# Minibinder variants against ribonuclease P protein

The target is the ribonuclease P protein component from a Flavobacteriales bacterium.

Target sequence: MATFRKHEHLCRRLLIQEVFTTGRAVHDHPFKLVGKKLALPTVAPAQVAFSVPKRGMKRAVDRNRIKRLMREAYRQNKPNLYERLGTEGLQYAWLLIYQGKAGITYSEVEQKISRSLDRWMKEHG

Starting binder: QFPFKPRIRQTKVGEDPERGSSSWLGVALSRDGDEFDLFVIHIGADGEMSLLLVFELPVKDFSSQEEVEARAEELAEEVIAKFEAEMAAQ

Folding the sequences together gives this model.
Amino acid sequence: MATFRKHEHLCRRLLIQEVFTTGRAVHDHPFKLVGKKLALPTVAPAQVAFSVPKRGMKRAVDRNRIKRLMREAYRQNKPNLYERLGTEGLQYAWLLIYQGKAGITYSEVEQKISRSLDRWMKEHG
Amino acid sequence: QFPFKPRIRQTKVGEDPERGSSSWLGVALSRDGDEFDLFVIHIGADGEMSLLLVFELPVKDFSSQEEVEARAEELAEEVIAKFEAEMAAQ
């Protein structure tokens, strides 16, 4: 059963800022995935945040719909992702950013998120 | 072309006395390959992150750290002013 729990949510200010400044990115329009290997304050293998910039999508209802789609796609991908994450004592922080239009389908969101995480792990994991 | 150091600055923009925590605006500038990434970030007192701006600047357009920082601040100031006006209207 796929879940997304509080300790898997990237919400610590300094961690978020470290990812933004020194993280590595994978681009698959309209998604940008920025991430970094680092120690987390929890036992979770990874923490992730989902964002839709306000500048490109002014209505909150649209941004919230897209964030829900991203969260669901991540939840579905998470079991497979966690099998690939090592137990080497390193953890991961990711920011998943959507820069597209409001009408994207769940199918496209799911496909691109899965590919982005796979690519990020292959290139930077 | 020039050596680049990632930059971030943070400004407290609100307090939540009930939680005992603050909200923050951040402006982050980093390099990813042939582009600089500019992020303007709001982090609420509850830890919820919102991106106010994600903007890519071509590395080739800049000759120095100071040039790209100046452009980044110009863009960030526009977005921050809009955010502050929206907060004041609430």

All structures and binding effects here are computed predictions, not measurements.

## The face of the binder's sheet

Is the binder mutation p.Ile41Trp bad news for binding?

Result: No, it is predicted to be very good news. In binder strand 3, Ile41 rests against target Phe20, while Trp41 also reaches target Ile16. The broad ring probably buries more of this hydrophobic patch. This variant becomes the template, the design on which further variants are built and judged.

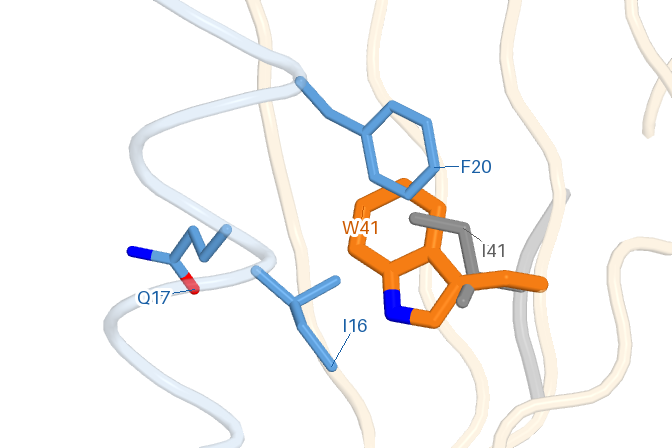
p.Ile41Trp beside target Ile16, Gln17 and Phe20, with the old side chain gray, the new one orange and target residues blue. Only one of the repeated predictions is pictured each time, with dashes for its possible hydrogen bonds; some don't hold up in repeat predictions, and the text doesn't count them.

Any binding penalty from p.Asp32Ala + p.Ser50Glu + p.Leu53Ala?

Result: None; a large bonus is predicted, and all three mutations join the template. Ala32 gives up a salt bridge to target Arg24, Glu50 gains one to target Arg63, and Ala53 still meets target Arg55. Binder Leu52 adds a backbone hydrogen bond to target Lys54, suggesting a better-seated strand 4, though no single mutation can be credited.

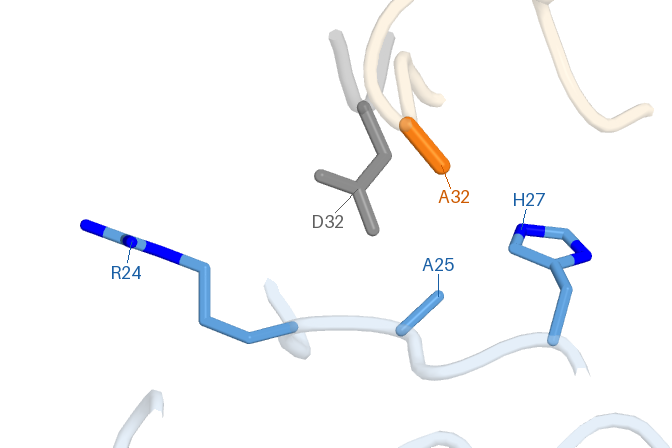
p.Asp32Ala beside target Arg24, Ala25 and His27.

What is p.Gln10Tyr + p.Leu52Asp + p.Phe55Gln likely to do to binding?

Result: Likely diminish it, so the template stays. Tyr10 and Asp52 preserve hydrogen bonds to the target backbone, while Gln55 replaces packing against target Arg55 with a hydrogen bond. Losing nonpolar side chains from binder strand 4 may be the cost.

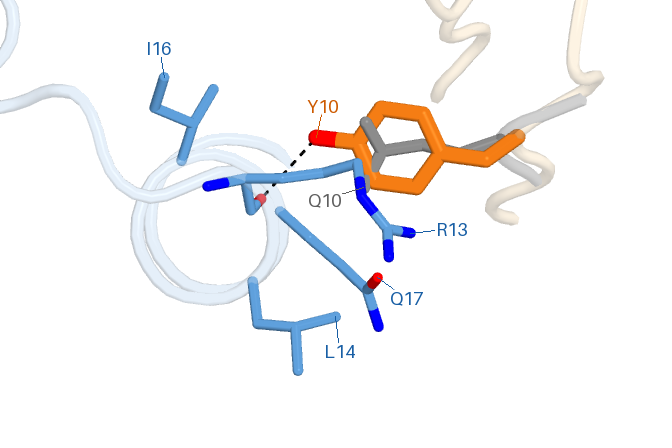
p.Gln10Tyr beside target Arg13, Leu14, Ile16 and Gln17.

## Strand 4 and the hydrophobic patch

Could p.Arg7Met + p.Met49Glu + p.Leu51Pro weaken the interaction?

Result: Yes, it likely weakens it greatly, and the variant is dropped. Pro51 loses leucine's contacts with target Phe20 and Ile97. Glu49 also leaves target Phe20 and puts a charge against target Ile16, while Met7 makes no lasting contact. Poorer coverage of the hydrophobic patch is a plausible cause.

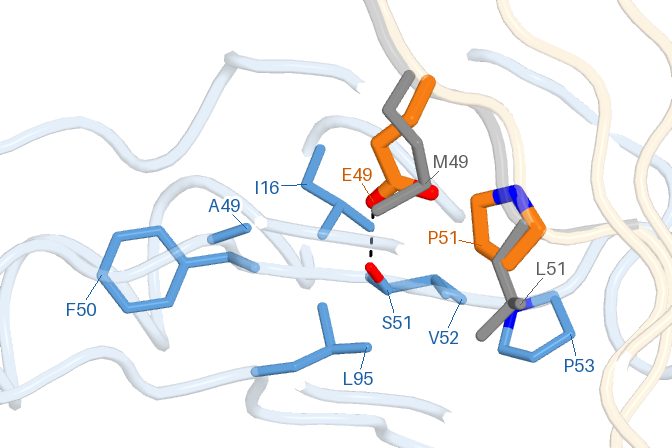
p.Leu51Pro + p.Met49Glu near target Ile16, Ser51, Pro53 and Leu95.

Is binding worse or better with p.Gln10Ile + p.Trp24Tyr + p.Met49Phe?

Result: Neither; predicted binding is about the same, and the template stays. Phe49 extends to target Ala49 and Leu95, Tyr24 maintains contact with target Arg13, and Ile10 loses hydrogen bonds to target Arg13 and Gln17. Gains and losses may cancel.

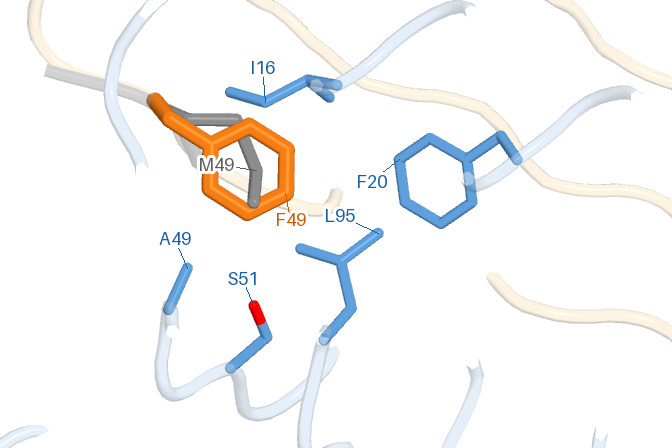
p.Met49Phe among target Ile16, Phe20, Ala49 and Leu95.

Does p.Ala28Arg + p.Phe39Ile + p.Gly47Leu strengthen or weaken the complex?

Result: It is predicted to weaken it severely and is discarded. In the template, Ala28 and Phe39 both touch target Phe20, and Gly47 grazes target Cys11. The variant cannot be placed reliably, so its contacts are unknown. A long, charged arginine may fit poorly where alanine sits.

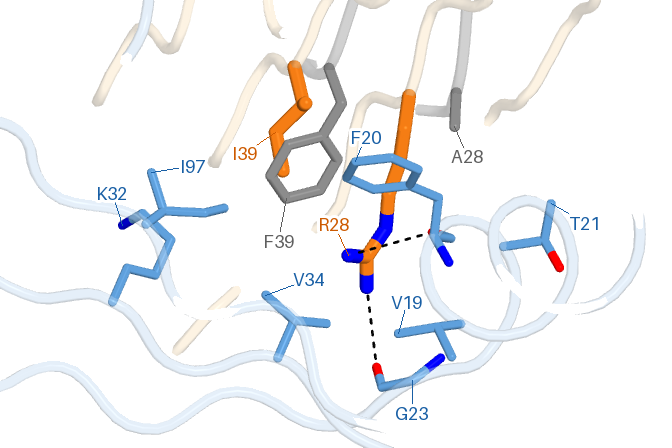
p.Ala28Arg + p.Phe39Ile near target Phe20, Thr21, Lys32 and Ile97.

## The polar rim

Is p.Trp24Tyr + p.Ser30Arg + p.Glu50Asn bad news for binding?

Result: Neither good nor bad in the prediction, so the template stands. Tyr24 still lies against target Arg13, and Arg30 shifts a hydrogen bond from the backbone of target Phe20 to that of Gly23. Asn50 loses the salt bridge to target Arg63, which suggests that bridge is dispensable.

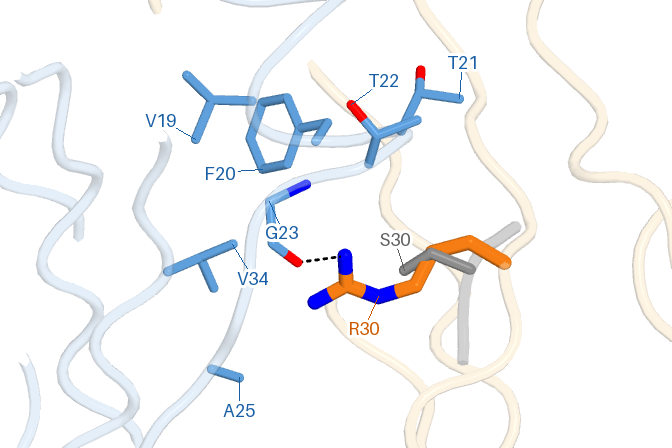
p.Ser30Arg beside target Phe20, Thr21 and Gly23.

Any binding penalty from p.Ala28Gly + p.Phe55Arg + p.Glu86Asn?

Result: Yes, a large predicted penalty, and none is kept. Gly28 loses contact with target Phe20, binder Arg55 brings a positive charge beside the target's own Arg55, and Asn86 forfeits a salt bridge to target Lys54. Lost packing and charge repulsion may both contribute.

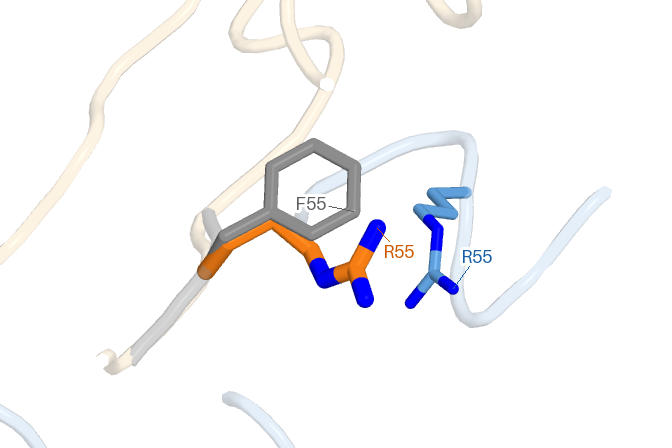
p.Phe55Arg beside target Arg55.

What is p.Gln10His + p.Ser30Arg + p.Glu50Ser likely to do to binding?

Result: Likely almost nothing, leaving the template in place. Like glutamine, His10 hydrogen-bonds to target Arg13 and Gln17, and Arg30 again reaches the backbone of target Gly23. Ser50 has no stable partner, another sign that the bridge to target Arg63 is optional.

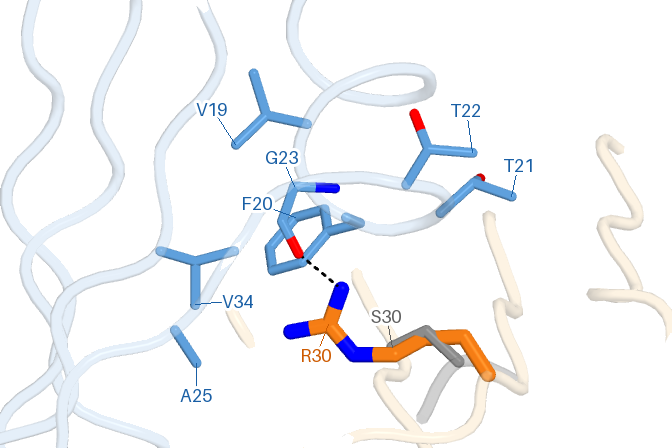
p.Ser30Arg near target Phe20, Thr21, Gly23 and Ala25.

Could p.Met49Asn + p.Glu50Trp + p.Glu56Thr weaken the interaction?

Result: Yes, it likely weakens it sharply, so the template stays. Asn49 leaves target Ile16 and Phe20 for Arg63 and Lys67, while Trp50 takes over the hydrophobic patch. Thr56 makes a hydrogen bond to target Lys32 in place of a salt bridge. Reversing the nonpolar and polar pattern at binder positions 49 and 50 appears to reseat the strand unfavorably.

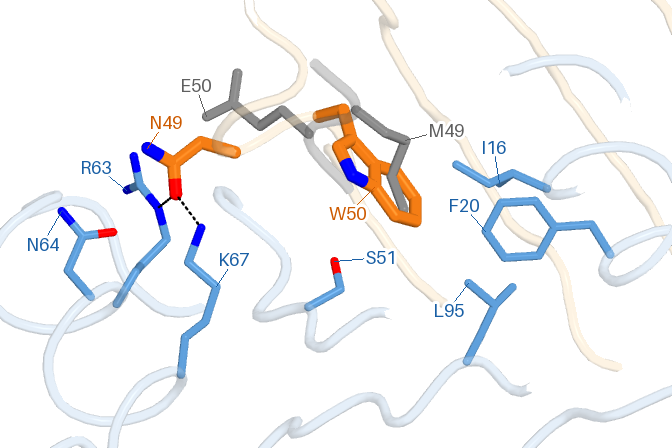
p.Met49Asn + p.Glu50Trp near target Ile16, Phe20, Arg63 and Lys67, with the old binder overlaid on the new pose.

## Around target Gln17, Phe20 and Lys32

Is binding worse or better with p.Ile8Asn + p.Gln10Leu + p.Phe39Tyr?

Result: Better, by prediction, and this variant becomes the template. Asn8 adds hydrogen bonds to target Gln17 and Thr21 while staying packed against both. Leu10 gives up hydrogen bonds but lies along target Arg13 and Gln17, and Tyr39 retains contact with target Phe20, Lys32 and Ile97. Binder strand 1 may match the target helix better, though the individual effects are not separated.

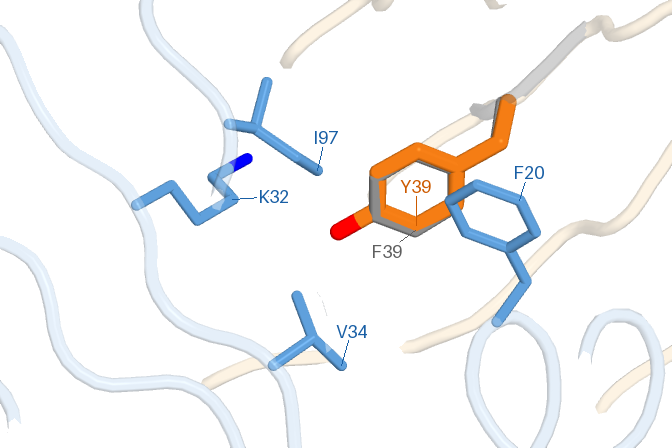
p.Phe39Tyr among target Phe20, Lys32, Val34 and Ile97.

Does p.Ala28Trp + p.Tyr39Glu + p.Glu86Tyr strengthen or weaken the complex?

Result: It is expected to weaken it greatly and is set aside. The binder sits differently, with Trp28 against target Phe20, Lys32, Val34 and Ile97, largely the surface that binder Tyr39 covers in the template. Glu39 only forms a salt bridge to target Lys32, and Tyr86 loses the one to target Lys54. Bulk at position 28 seems a poor substitute for the ring at 39.

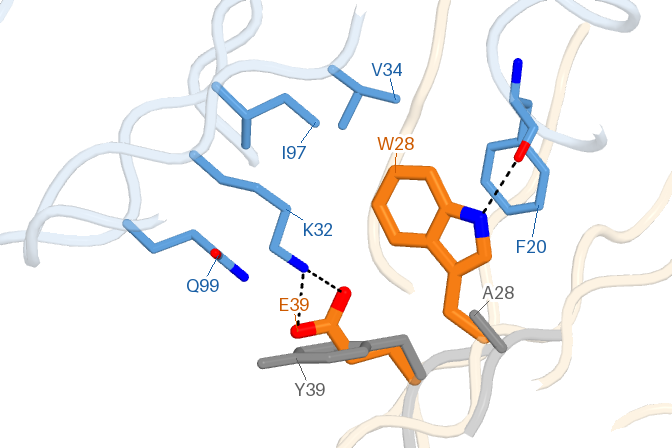
p.Ala28Trp + p.Tyr39Glu near target Phe20, Lys32, Val34 and Ile97, with the old binder overlaid on the new pose.

Is p.Leu10Asp + p.Trp41Gln + p.Val54Tyr bad news for binding?

Result: Yes, it is predicted to be bad news, and the template stays. Asp10 forms a salt bridge to target Arg13, and Tyr54 moves from target Pro53 to Lys32 and Gln99. Gln41 hydrogen-bonds to target Gln17 but no longer reaches Ile16. The new polar contacts probably fail to repay the loss of tryptophan's broad surface.

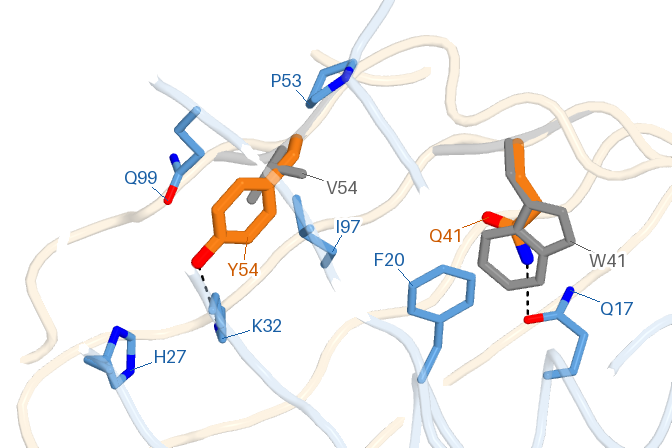
p.Val54Tyr + p.Trp41Gln near target Gln17, Phe20, Lys32, Pro53 and Gln99.

## Loops and outer strands

Any binding penalty from p.Ser64Asn?

Result: None is predicted, and no bonus either, so the template keeps serine. Neither side chain engages the target from this binder loop, which probably explains the indifference.

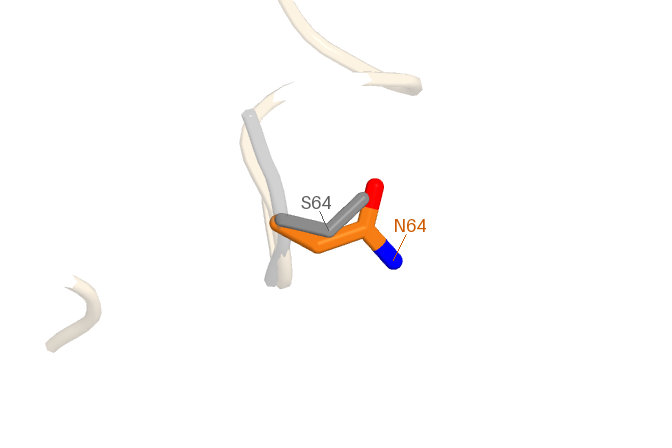
p.Ser64Asn, with no target residue near enough to draw.

What is p.Pro6Ile + p.Ala53Ile + p.Glu56Leu likely to do to binding?

Result: Likely diminish it greatly, and the variant is dropped. Ile6 loses proline's contact with target Thr21, and nearby binder Asn8 loses its hydrogen bonds. Leu56 gives up both the salt bridge to target Lys32 and the hydrogen bond to target Gln99, while Ile53 still touches target Arg55. The damage may be spread across separate parts of the interface.

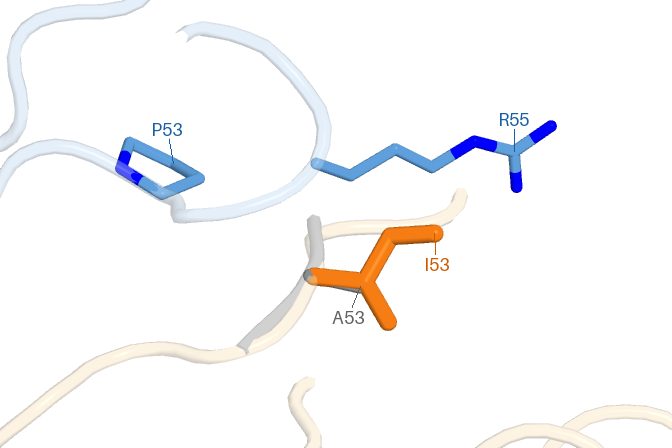
p.Ala53Ile beside target Pro53 and Arg55.

Could p.Asn8Tyr + p.Leu52Ile + p.Glu86Asp weaken the interaction?

Result: Unlikely; it is expected to stay similar, and the template is retained. Tyr8 touches target Gln17 and Thr21 without hydrogen bonds. Ile52 keeps the backbone bond to target Arg55 and adds one to Lys54, while Asp86 loses the salt bridge to that lysine. Neither the lost hydrogen bonds nor the bridge seems essential here.

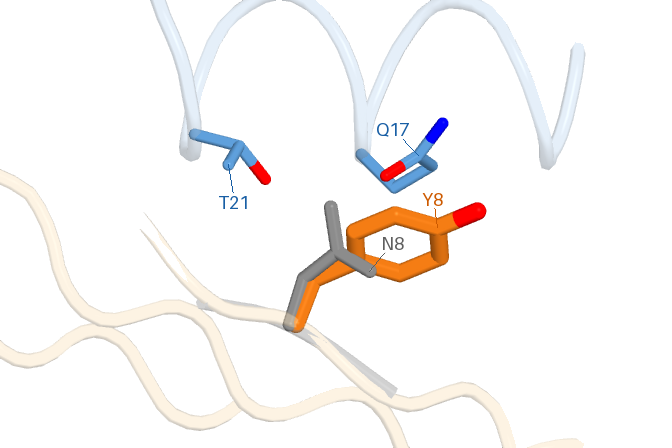
p.Asn8Tyr beside target Gln17 and Thr21.

## The aromatic residues of strands 2 and 3

Is binding worse or better with p.Trp24Tyr + p.Tyr39Ile + p.Trp41Val?

Result: Far worse in the prediction, so the template stays. Ile39 and Val41 still touch target Phe20, but the former loses target Lys32 and Ile97, and the latter target Ile16 and Gln17. Tyr24 stays on target Arg13, as in earlier neutral variants, which points to the smaller strand 3 side chains as the likely cause.

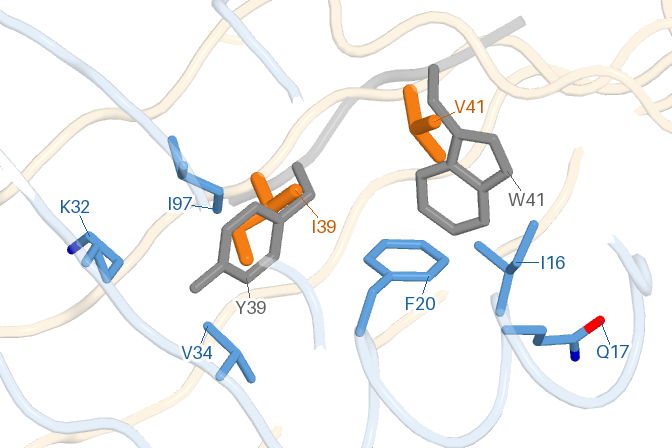
p.Tyr39Ile + p.Trp41Val near target Ile16, Gln17, Phe20, Lys32 and Ile97.

Does p.Arg7Asn + p.Trp24Asp + p.Tyr39Met strengthen or weaken the complex?

Result: It is predicted to weaken it and is not kept. Asn7, like arginine, only brushes target Thr21. Asp24 trades packing against target Arg13 for a salt bridge, and binder Leu10 loses that arginine. Met39 has the same partners as tyrosine, so the contacts do not explain any cost there. Reduced burial of target Arg13 may contribute.

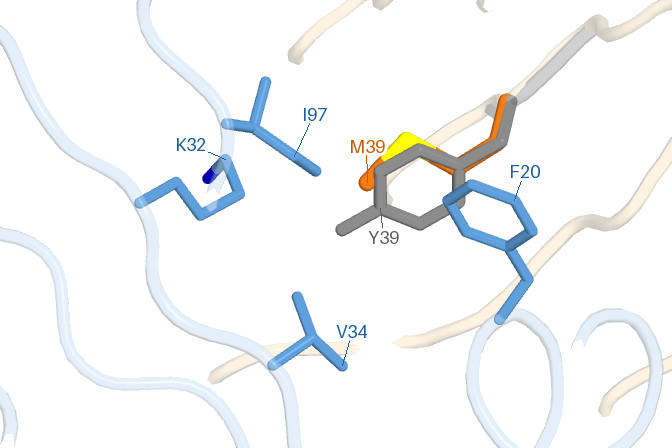
p.Tyr39Met among target Phe20, Lys32, Val34 and Ile97.

## The whole interface

The best design carries p.Ile8Asn + p.Gln10Leu + p.Asp32Ala + p.Phe39Tyr + p.Ile41Trp + p.Ser50Glu + p.Leu53Ala. Its interface is modelled with confidence, and it is predicted to bind far better than the starting binder.

Final binder: QFPFKPRNRLTKVGEDPERGSSSWLGVALSRAGDEFDLYVWHIGADGEMELLAVFELPVKDFSSQEEVEARAEELAEEVIAKFEAEMAAQ

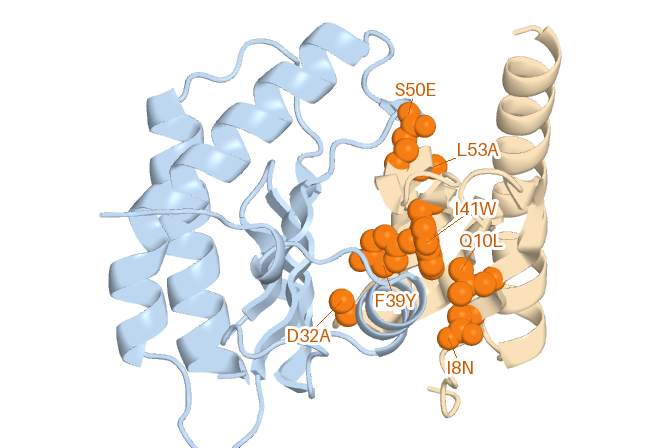
The final complex, with the target pale blue, the binder pale orange and side chains that differ from the start as orange spheres.

The predictions favor a sheet that covers target Phe20 and its neighbors Ile16 and Ile97 with large nonpolar side chains. Tryptophan at binder position 41 has the clearest support, since its gain appears in isolation. Combined variants also favor tyrosine or phenylalanine at binder position 39, methionine or phenylalanine at 49, leucine at 51 and a small alanine at 28.

Around this core, the predictions favor backbone pairing of binder positions 51 and 52 with target Lys54 and Arg55, binder Phe55 against target Arg55, binder Glu56 beside target Lys32, and an aromatic ring at binder position 24 against target Arg13. Binder Asn8 and Leu10 suit the target helix, although both positions accept alternatives, as does 30. The salt bridges from binder positions 50 and 86 appear optional.

On the binder, the predictions argue against shrinking the rings at 39 and 41, putting glycine or a bulky residue at 28, making 49 polar, placing proline at 51, or facing target Arg55 with another positive charge. In these models, new polar contacts generally do not make up for lost hydrophobic packing at the center.